Interviewer: A tryptophan stands out on a strand of our target, a tail fiber assembly protein from Pseudomonas. The target sequence is: MRTFAQIQDEKLHWKFEQEDAPDFAENLVIVEITDLAPMPEEGWSYEGGDFMPPPPPTAEEIMARIQAKIAVERQQADDAIAPLQDAVDIDDATDTEILLLKNWKKFRVALNRLADQPGYPTSIEWPPIPT

Our starting minibinder, 94 residues long, is: SRYNRKLTESAVNSLIEKGEDKELLEKIKELLKELADAFMEDKVKEMEKIIKKIKKLSPDVEIHPSKSKNMVLVIIPTPRGNEARFLLDRKKKN

Predicted structure:
């Protein structure tokens, strides 16, 4: 079993395993990586026949990723809460809906308090998404 | 083949879990299964019809047959910027 990489935009785009080398046209760049150490991964750069790992993210990039994830998960909570809150507001909520509403509100509070965690921002305990 | 069909289902289901358009991807999944079957049976005209249907749903689909024609790589970009990749291999599942 041999390992191959498709190169796109000077990066390892994806990897696959095959017994024989694929013979695609030259516009689809395929390189065998079976015996490389360290084994290249998706997103590594490929230049001059060499794979290089991406640089570690900067502190600014890390914070941007955290803020983006908070924004996405907050929106998910807001979308889940709105109909549940409507049901409570008109006295038509089931016991299950009341509990789920409480759990989503706990989730939002935990998101708002992520910066208070002792490991923030390097080690974050993300609140579980309510089900 | 079972291998090619299973690979197709796994790749498409992963994209659905990432929030891509499920209705569109289910249609593409069924077409990819038909394409895999036609490829294994070397039904060239049927493959061409299926490819046209896939291109109608995803105009930017790339289809790369190998020179020996024993493999076909299908690349489907998605509206949210993801990409599904399917390597069909005629030598899989004897």
């Amino acid at each position: 079993m041999r390992t191959f990489a498709q190169i796109q935009d000077e990066k390892l785009h994806w990897k696959f395993e095959q017994e024989d080398a694929p013979d695609f046209a030259e516009n689809l760049v395929i390189v065998e990586i079976t015996d490389l150490a360290p084994m290249p991964e998706e997103g590594w750069s490929y230049e001059g026949g060499d794979f290089m790992p991406p640089p570690p993210p900067t502190a600014e990039e890390i914070m941007a990723r955290i803020q983006a994830k908070i924004a996405v998960e907050r929106q998910q909570a807001d979308d889940a809460i709105a109909p549940l809150q409507d049901a409570v507001d008109i006295d038509d909520a089931t016991d299950t809906e009341i509990l789920l509403l409480k759990n989503w509100k706990k989730f939002r509070v935990a998101l708002n308090r992520l910066a208070d965690q002792p490991g923030y921002p390097t080690s974050i305990e993300w609140p579980p998404i309510p089900t | 083949s079972r291998y090619n069909r299973k690979l197709t289902e796994s790749a498409v289901n992963s994209l659905i879990e990432k929030g891509e358009d499920k209705e569109l991807l289910e249609k593409i999944k069924e077409l990819l299964k038909e394409l895999a079957d036609a490829f294994m049976e070397d039904k060239v005209k049927e493959m061409e019809k299926i490819i046209k249907k896939i291109k109608k749903l995803s105009p930017d689909v790339e289809i790369h047959p190998s020179k020996s024609k024993n493999m076909v790589l299908v690349i489907i970009p998605t509206p949210r910027g993801n990409e599904a990749r399917f390597l069909l291999d005629r030598k899989k599942k004897n």

How do they meet?

Designer: That tryptophan, Trp14, forms a hydrophobic patch with the target's Phe16, Phe24 and Leu28. The binder lays its strands across it, while a loop meets target Asp23. Every structure and binding effect here is a computed prediction, not a laboratory measurement.

Interviewer: What happens with isoleucine in place of Lys91, in the binder's terminal loop?

Designer: Predicted binding is weaker. Lys91 forms a salt bridge with target Asp20, which an uncharged isoleucine cannot do. That loss is the likely cause, though the mutant has no reliable modelled placement.

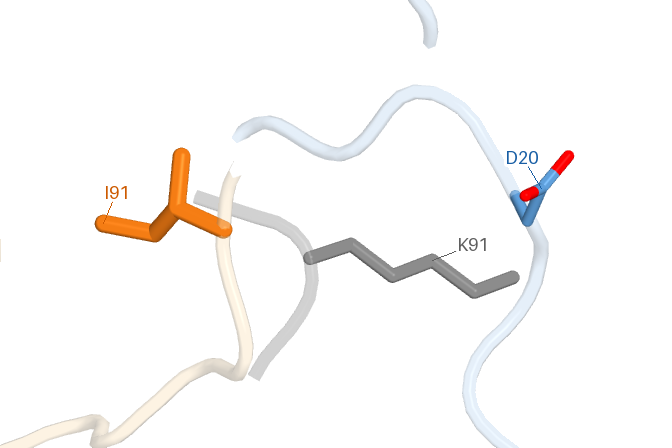
Isoleucine (orange) in place of Lys91 (gray), overlaid on the earlier pose, with target Asp20 in blue. Dashes in these pictures mark polar contacts in a single prediction; the text counts only contacts that most of the models share.

Interviewer: And asparagine in place of Glu83, on the binder's third strand?

Designer: That is computed to be unfavorable. Glu83 hydrogen-bonds to target His13. Asparagine is shorter and neutral, so it may fail to reach, but the mutant's position is too uncertain to tell.

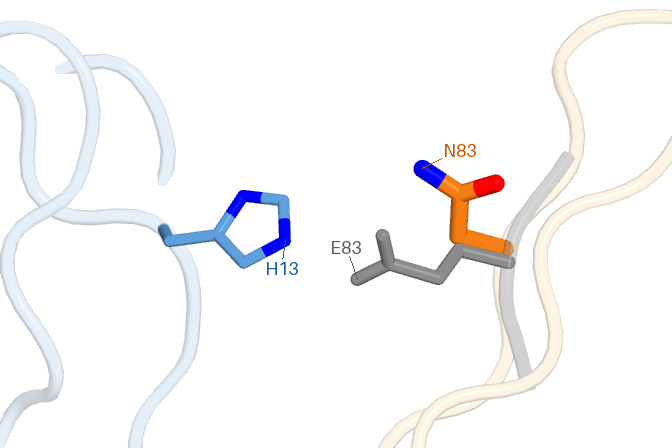
Asparagine in place of Glu83, overlaid on the earlier pose, with target His13.

Interviewer: On the same strand, what about lysine in place of Arg85?

Designer: Predicted binding is stronger, and this mutant becomes the current lead. Arginine rests against target Trp14, whereas lysine touches both Trp14 and His13. The charge is unchanged, so the slimmer tip probably fits better beside those rings.

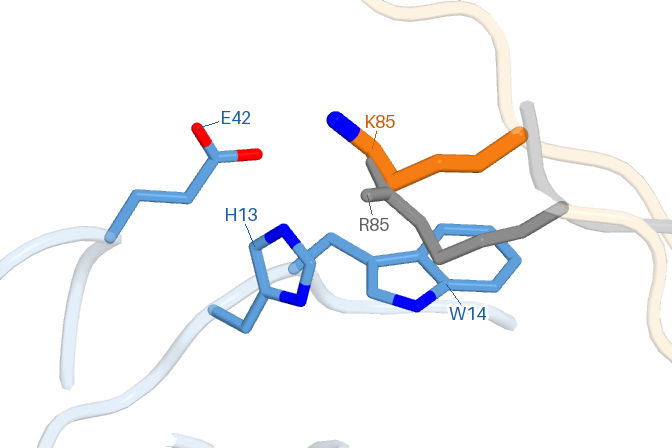
Lysine in place of Arg85, with target His13, Trp14 and Glu42.

Interviewer: Suppose that lead takes tyrosine in place of Ser68 and serine in place of Glu83.

Designer: Predicted binding is much weaker. Ser68, in a binder loop, hydrogen-bonds to target Asp23 through both backbone and side chain. A bulky ring could disturb that, while serine at 83 is probably too short for target His13. No dependable pose emerges, and the effects cannot be separated.

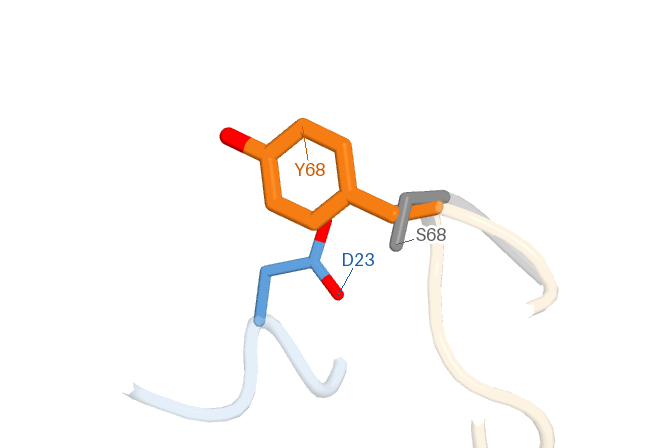
Tyrosine in place of Ser68, overlaid on the earlier pose, with target Asp23.

Interviewer: How does lysine in place of Asp89, on the third strand, fare?

Designer: The charge reversal is computed to be unfavorable. Asp89 only grazes target Gln18, and the mutant cannot be placed with confidence, so the contacts don't explain it.

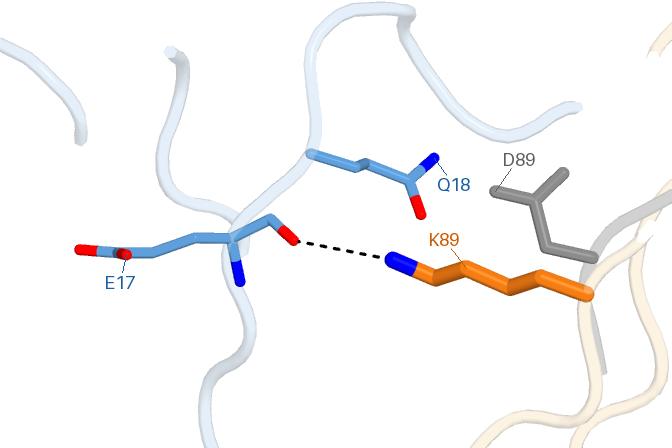
Lysine in place of Asp89, with target Glu17 and Gln18.

Interviewer: What about histidine in place of Lys85?

Designer: Binding is predicted to be weaker, so lysine stays. Its flexible chain lies along target His13 and Trp14. A shorter, stiffer ring may not follow that surface, although there is no trustworthy pose to confirm it.

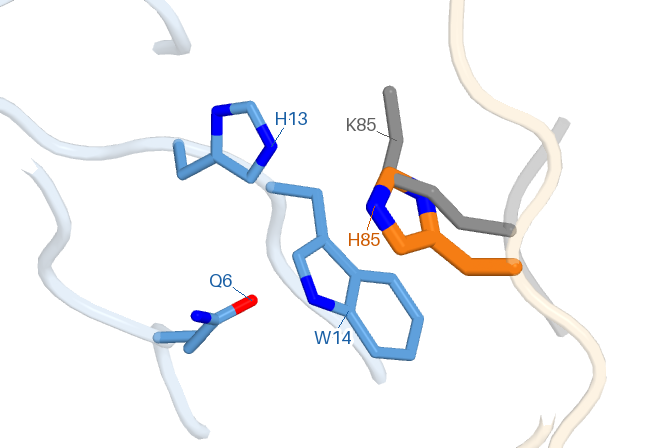
Histidine in place of Lys85, with target Gln6, His13 and Trp14.

Interviewer: And next door, leucine in place of Phe86?

Designer: This mutation is computed to be unfavorable. Phe86 hardly meets target Trp14, and the mutant's placement is uncertain. The ring might support the binder's own fold, but the interface offers no clear explanation.

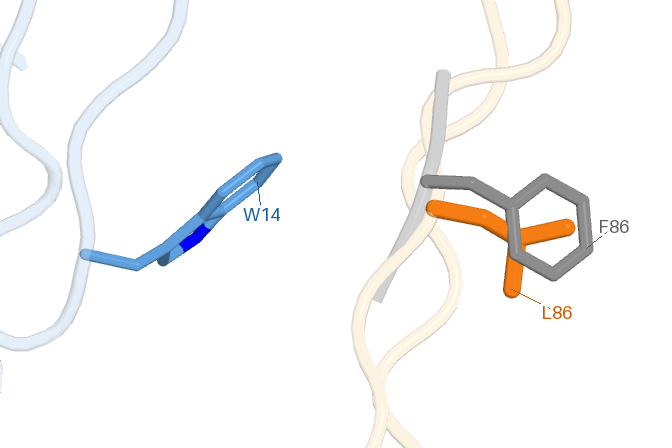
Leucine in place of Phe86, with target Trp14.

Interviewer: In the binder loop, what about aspartate in place of Ser66 with glutamate in place of Lys67?

Designer: Together they give weaker predicted binding. Both original residues lie against target Asp23 and Phe24, and Lys67 hydrogen-bonds to Asp23 through its backbone. Adding acids beside an aspartate plausibly causes repulsion, but the pose is unresolved and neither mutation is isolated.

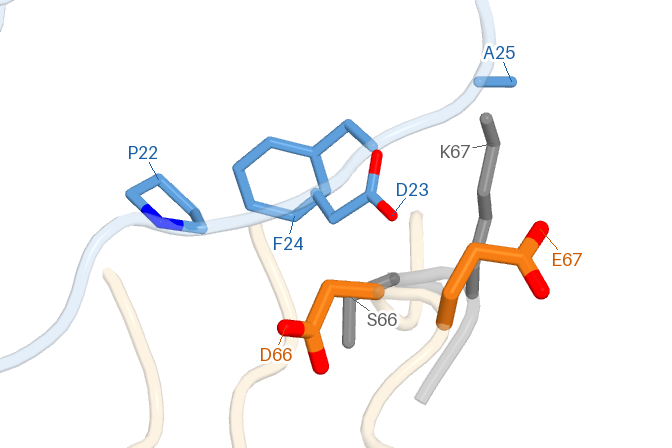
Aspartate in place of Ser66 and glutamate in place of Lys67, with target Pro22, Asp23, Phe24 and Ala25.

Interviewer: Take glutamate in place of Ser14, in the binder's first helix, and methionine in place of Leu73, on its second strand.

Designer: Predicted binding is much stronger, and both mutations enter the current lead. Leu73 contacts target Trp14, Phe24 and Leu28; methionine keeps those and reaches Phe16 too. Binder position 14 has no lasting target contact either way.

Elsewhere, binder Met71 gains target Phe24, and Lys85 forms a salt bridge with target Glu42. Binder His64 leaves Phe24, and Lys67 gives up a hydrogen bond to target Asp23. A longer, flexible methionine may fill the hydrophobic patch better, but it cannot take sole credit for a paired change.

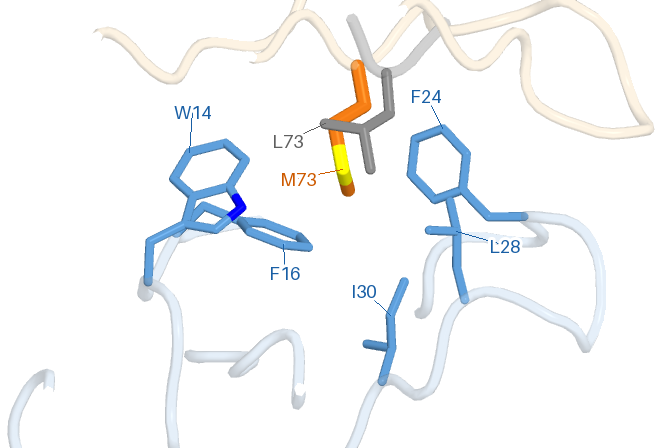
Methionine in place of Leu73, with target Trp14, Phe16, Phe24, Leu28 and Ile30.

Interviewer: What of lysine in place of Asp42, in a loop, with isoleucine in place of Leu88, on the third strand?

Designer: The pair is computed to be strongly unfavorable. Neither position steadily touches the target, before or after. Binder His64 even regains target Phe24, and Lys85 adds a hydrogen bond to the backbone of target His13. The contacts leave this result unexplained.

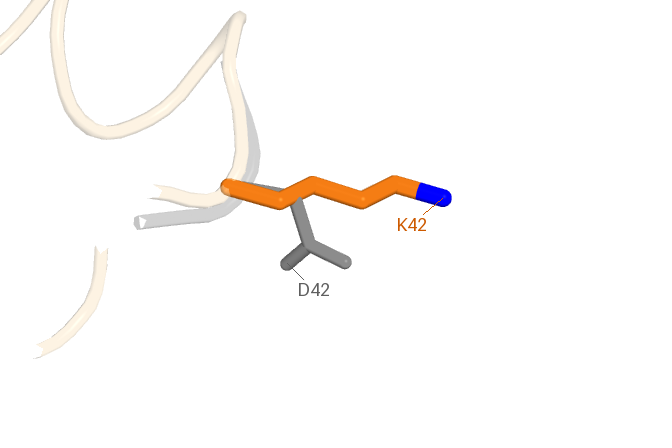
Lysine in place of Asp42, with no target residue near enough to draw.

Interviewer: And asparagine in place of His64, on the first strand, with proline in place of Asp89?

Designer: Binding is predicted to be far weaker. His64 rests on target Leu28, while Asp89 just brushes target Gln18. Asparagine may lose that packing, and proline, lacking a backbone amide hydrogen, may disrupt the strand. Either could contribute, and the mutant has no reliable pose.

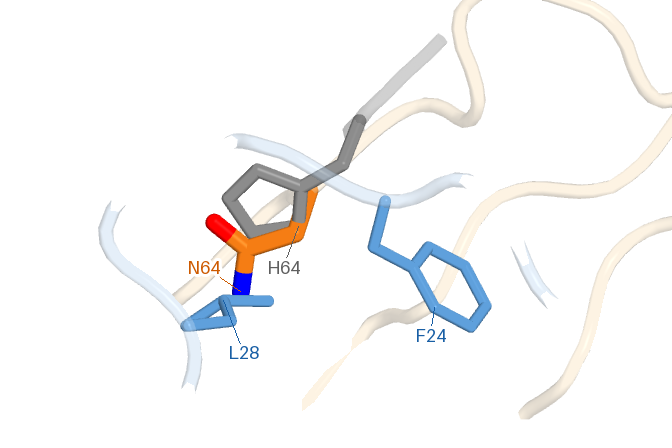
Asparagine in place of His64, with target Phe24 and Leu28.

Interviewer: What does alanine in place of Glu83 do?

Designer: It makes predicted binding weaker. In the current lead, Glu83 both hydrogen-bonds to target His13 and lies against it. Alanine does neither, and binder Ile75 loses His13 too. Binder Lys85 gains a hydrogen bond to that histidine's backbone, apparently without making up the difference.

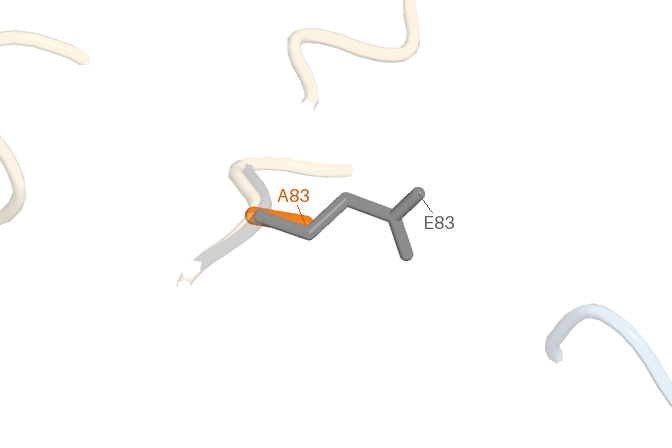
Alanine in place of Glu83, with the old binder overlaid on the new pose and no target residue near enough to draw.

Interviewer: How about leucine in place of Met71, on the second strand?

Designer: That is computed to be favorable, and it joins the current lead. Leucine touches the same target residues as methionine: Gln18, Pro22 and Phe24. Its less flexible chain may settle there more readily. Farther away, binder Glu23 meets target Thr131, and binder Arg80 forms a salt bridge with target Glu73 while approaching the like-charged Lys69. The benefit may therefore not be purely local.

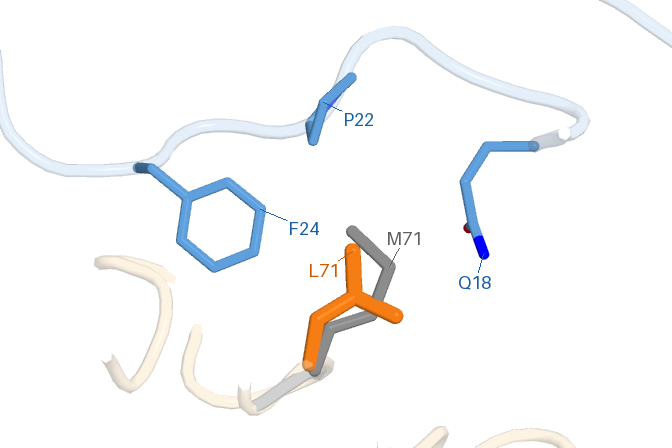
Leucine in place of Met71, with the old binder overlaid on the new pose beside target Gln18, Pro22 and Phe24.

Interviewer: And aspartate in place of Glu83?

Designer: Predicted binding is weaker. Aspartate keeps the charge but scarcely reaches target His13, losing the hydrogen bond. Binder Ile75 loses His13, and Glu23 loses target Thr131. Binder Lys85 bonds to the His13 backbone and Arg80 moves away from target Lys69, seemingly too little compensation. Charge without glutamate's length appears insufficient.

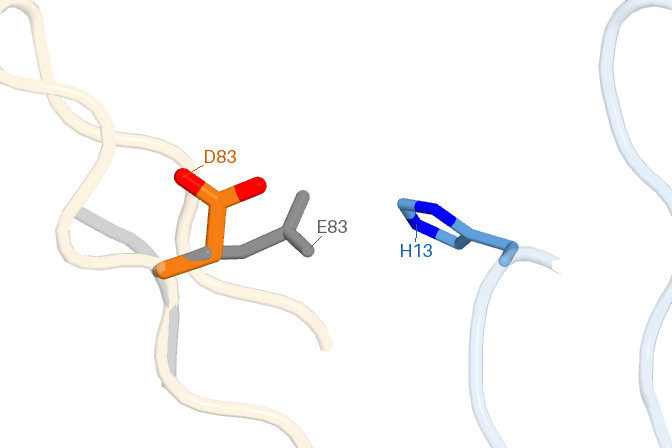
Aspartate in place of Glu83, with the old binder overlaid on the new pose beside target His13.

Interviewer: What about tyrosine in place of Ser68 with tryptophan in place of Arg80, both in binder loops?

Designer: That combination is computed to be strongly unfavorable. Tyrosine keeps the backbone hydrogen bond to target Asp23 but trades the side-chain bond for packing. Arg80 pairs with target Glu73, lies against Trp126 and Ile129, and hydrogen-bonds to the Pro127 backbone. Tryptophan avoids the like charge of target Lys69 but touches only Val72.

Binder Glu23 also loses target Thr131, though His64 gains target Phe24 and Lys85 bonds to the target's His13 backbone. Lost polar contacts probably matter, but neither mutation is tested alone.

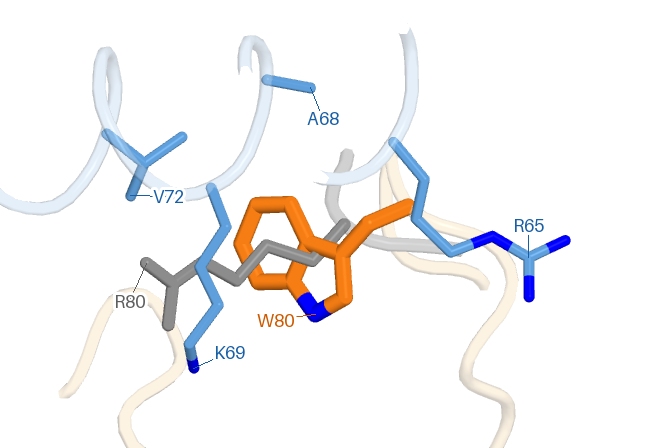
Tryptophan in place of Arg80, with the old binder overlaid on the new pose beside target Arg65, Ala68, Lys69 and Val72.

Interviewer: And methionine in place of Lys85?

Designer: Predicted binding is about the same, so the current lead keeps lysine. Methionine retains the contact with target Trp14 and loses the salt bridge to Glu42, while binder Met73 picks up target Gln6 and Phe16. Either the bridge adds little or the extra packing offsets its loss.

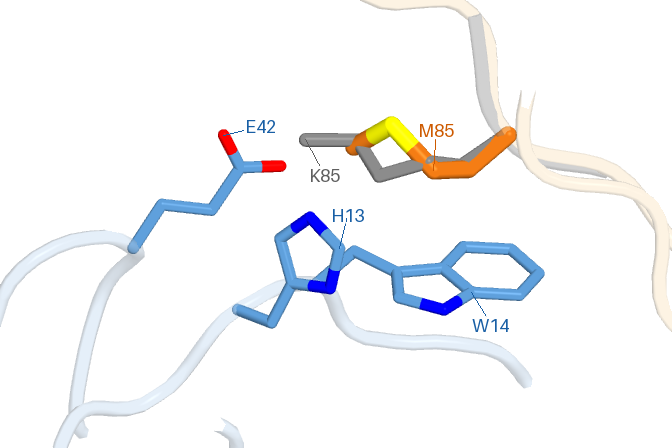
Methionine in place of Lys85, with target His13, Trp14 and Glu42.

Interviewer: Which design comes out best overall?

Designer: The one with glutamate in place of Ser14, leucine in place of Met71, methionine in place of Leu73 and lysine in place of Arg85. Its predicted binding is much stronger than the starting design's, and its interface is modelled with confidence.

Its sequence is: SRYNRKLTESAVNELIEKGEDKELLEKIKELLKELADAFMEDKVKEMEKIIKKIKKLSPDVEIHPSKSKNLVMVIIPTPRGNEAKFLLDRKKKN

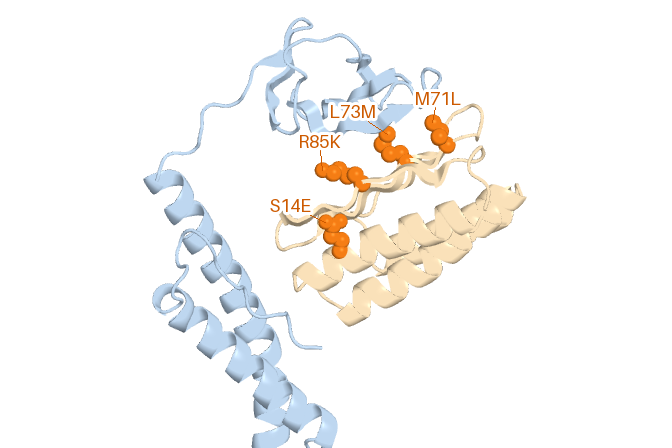
The final complex, with the target pale blue, the binder pale orange and side chains that differ from the start as orange spheres.

Interviewer: So what does this target want from a binder?

Designer: The predictions favor hydrophobic side chains over the target's Trp14 and Phe24 patch: binder Leu71, Met73, whose benefit is seen only alongside Glu14, and Leu87, which is never varied. Position 85 suits a slender, flexible chain, lysine or methionine, over arginine or histidine. Position 83 favors glutamate, long enough to reach target His13.

Around that core, they favor keeping binder Lys91 opposite target Asp20. Paired mutants also suggest keeping Arg80 opposite target Glu73, His64 on target Leu28, and the Ser66 to Ser68 loop against target Asp23, without added acids or bulky rings. They caution against shortening Glu83, and against assuming that third-strand residues such as Phe86 and Asp89 are free to change because they hardly touch the target.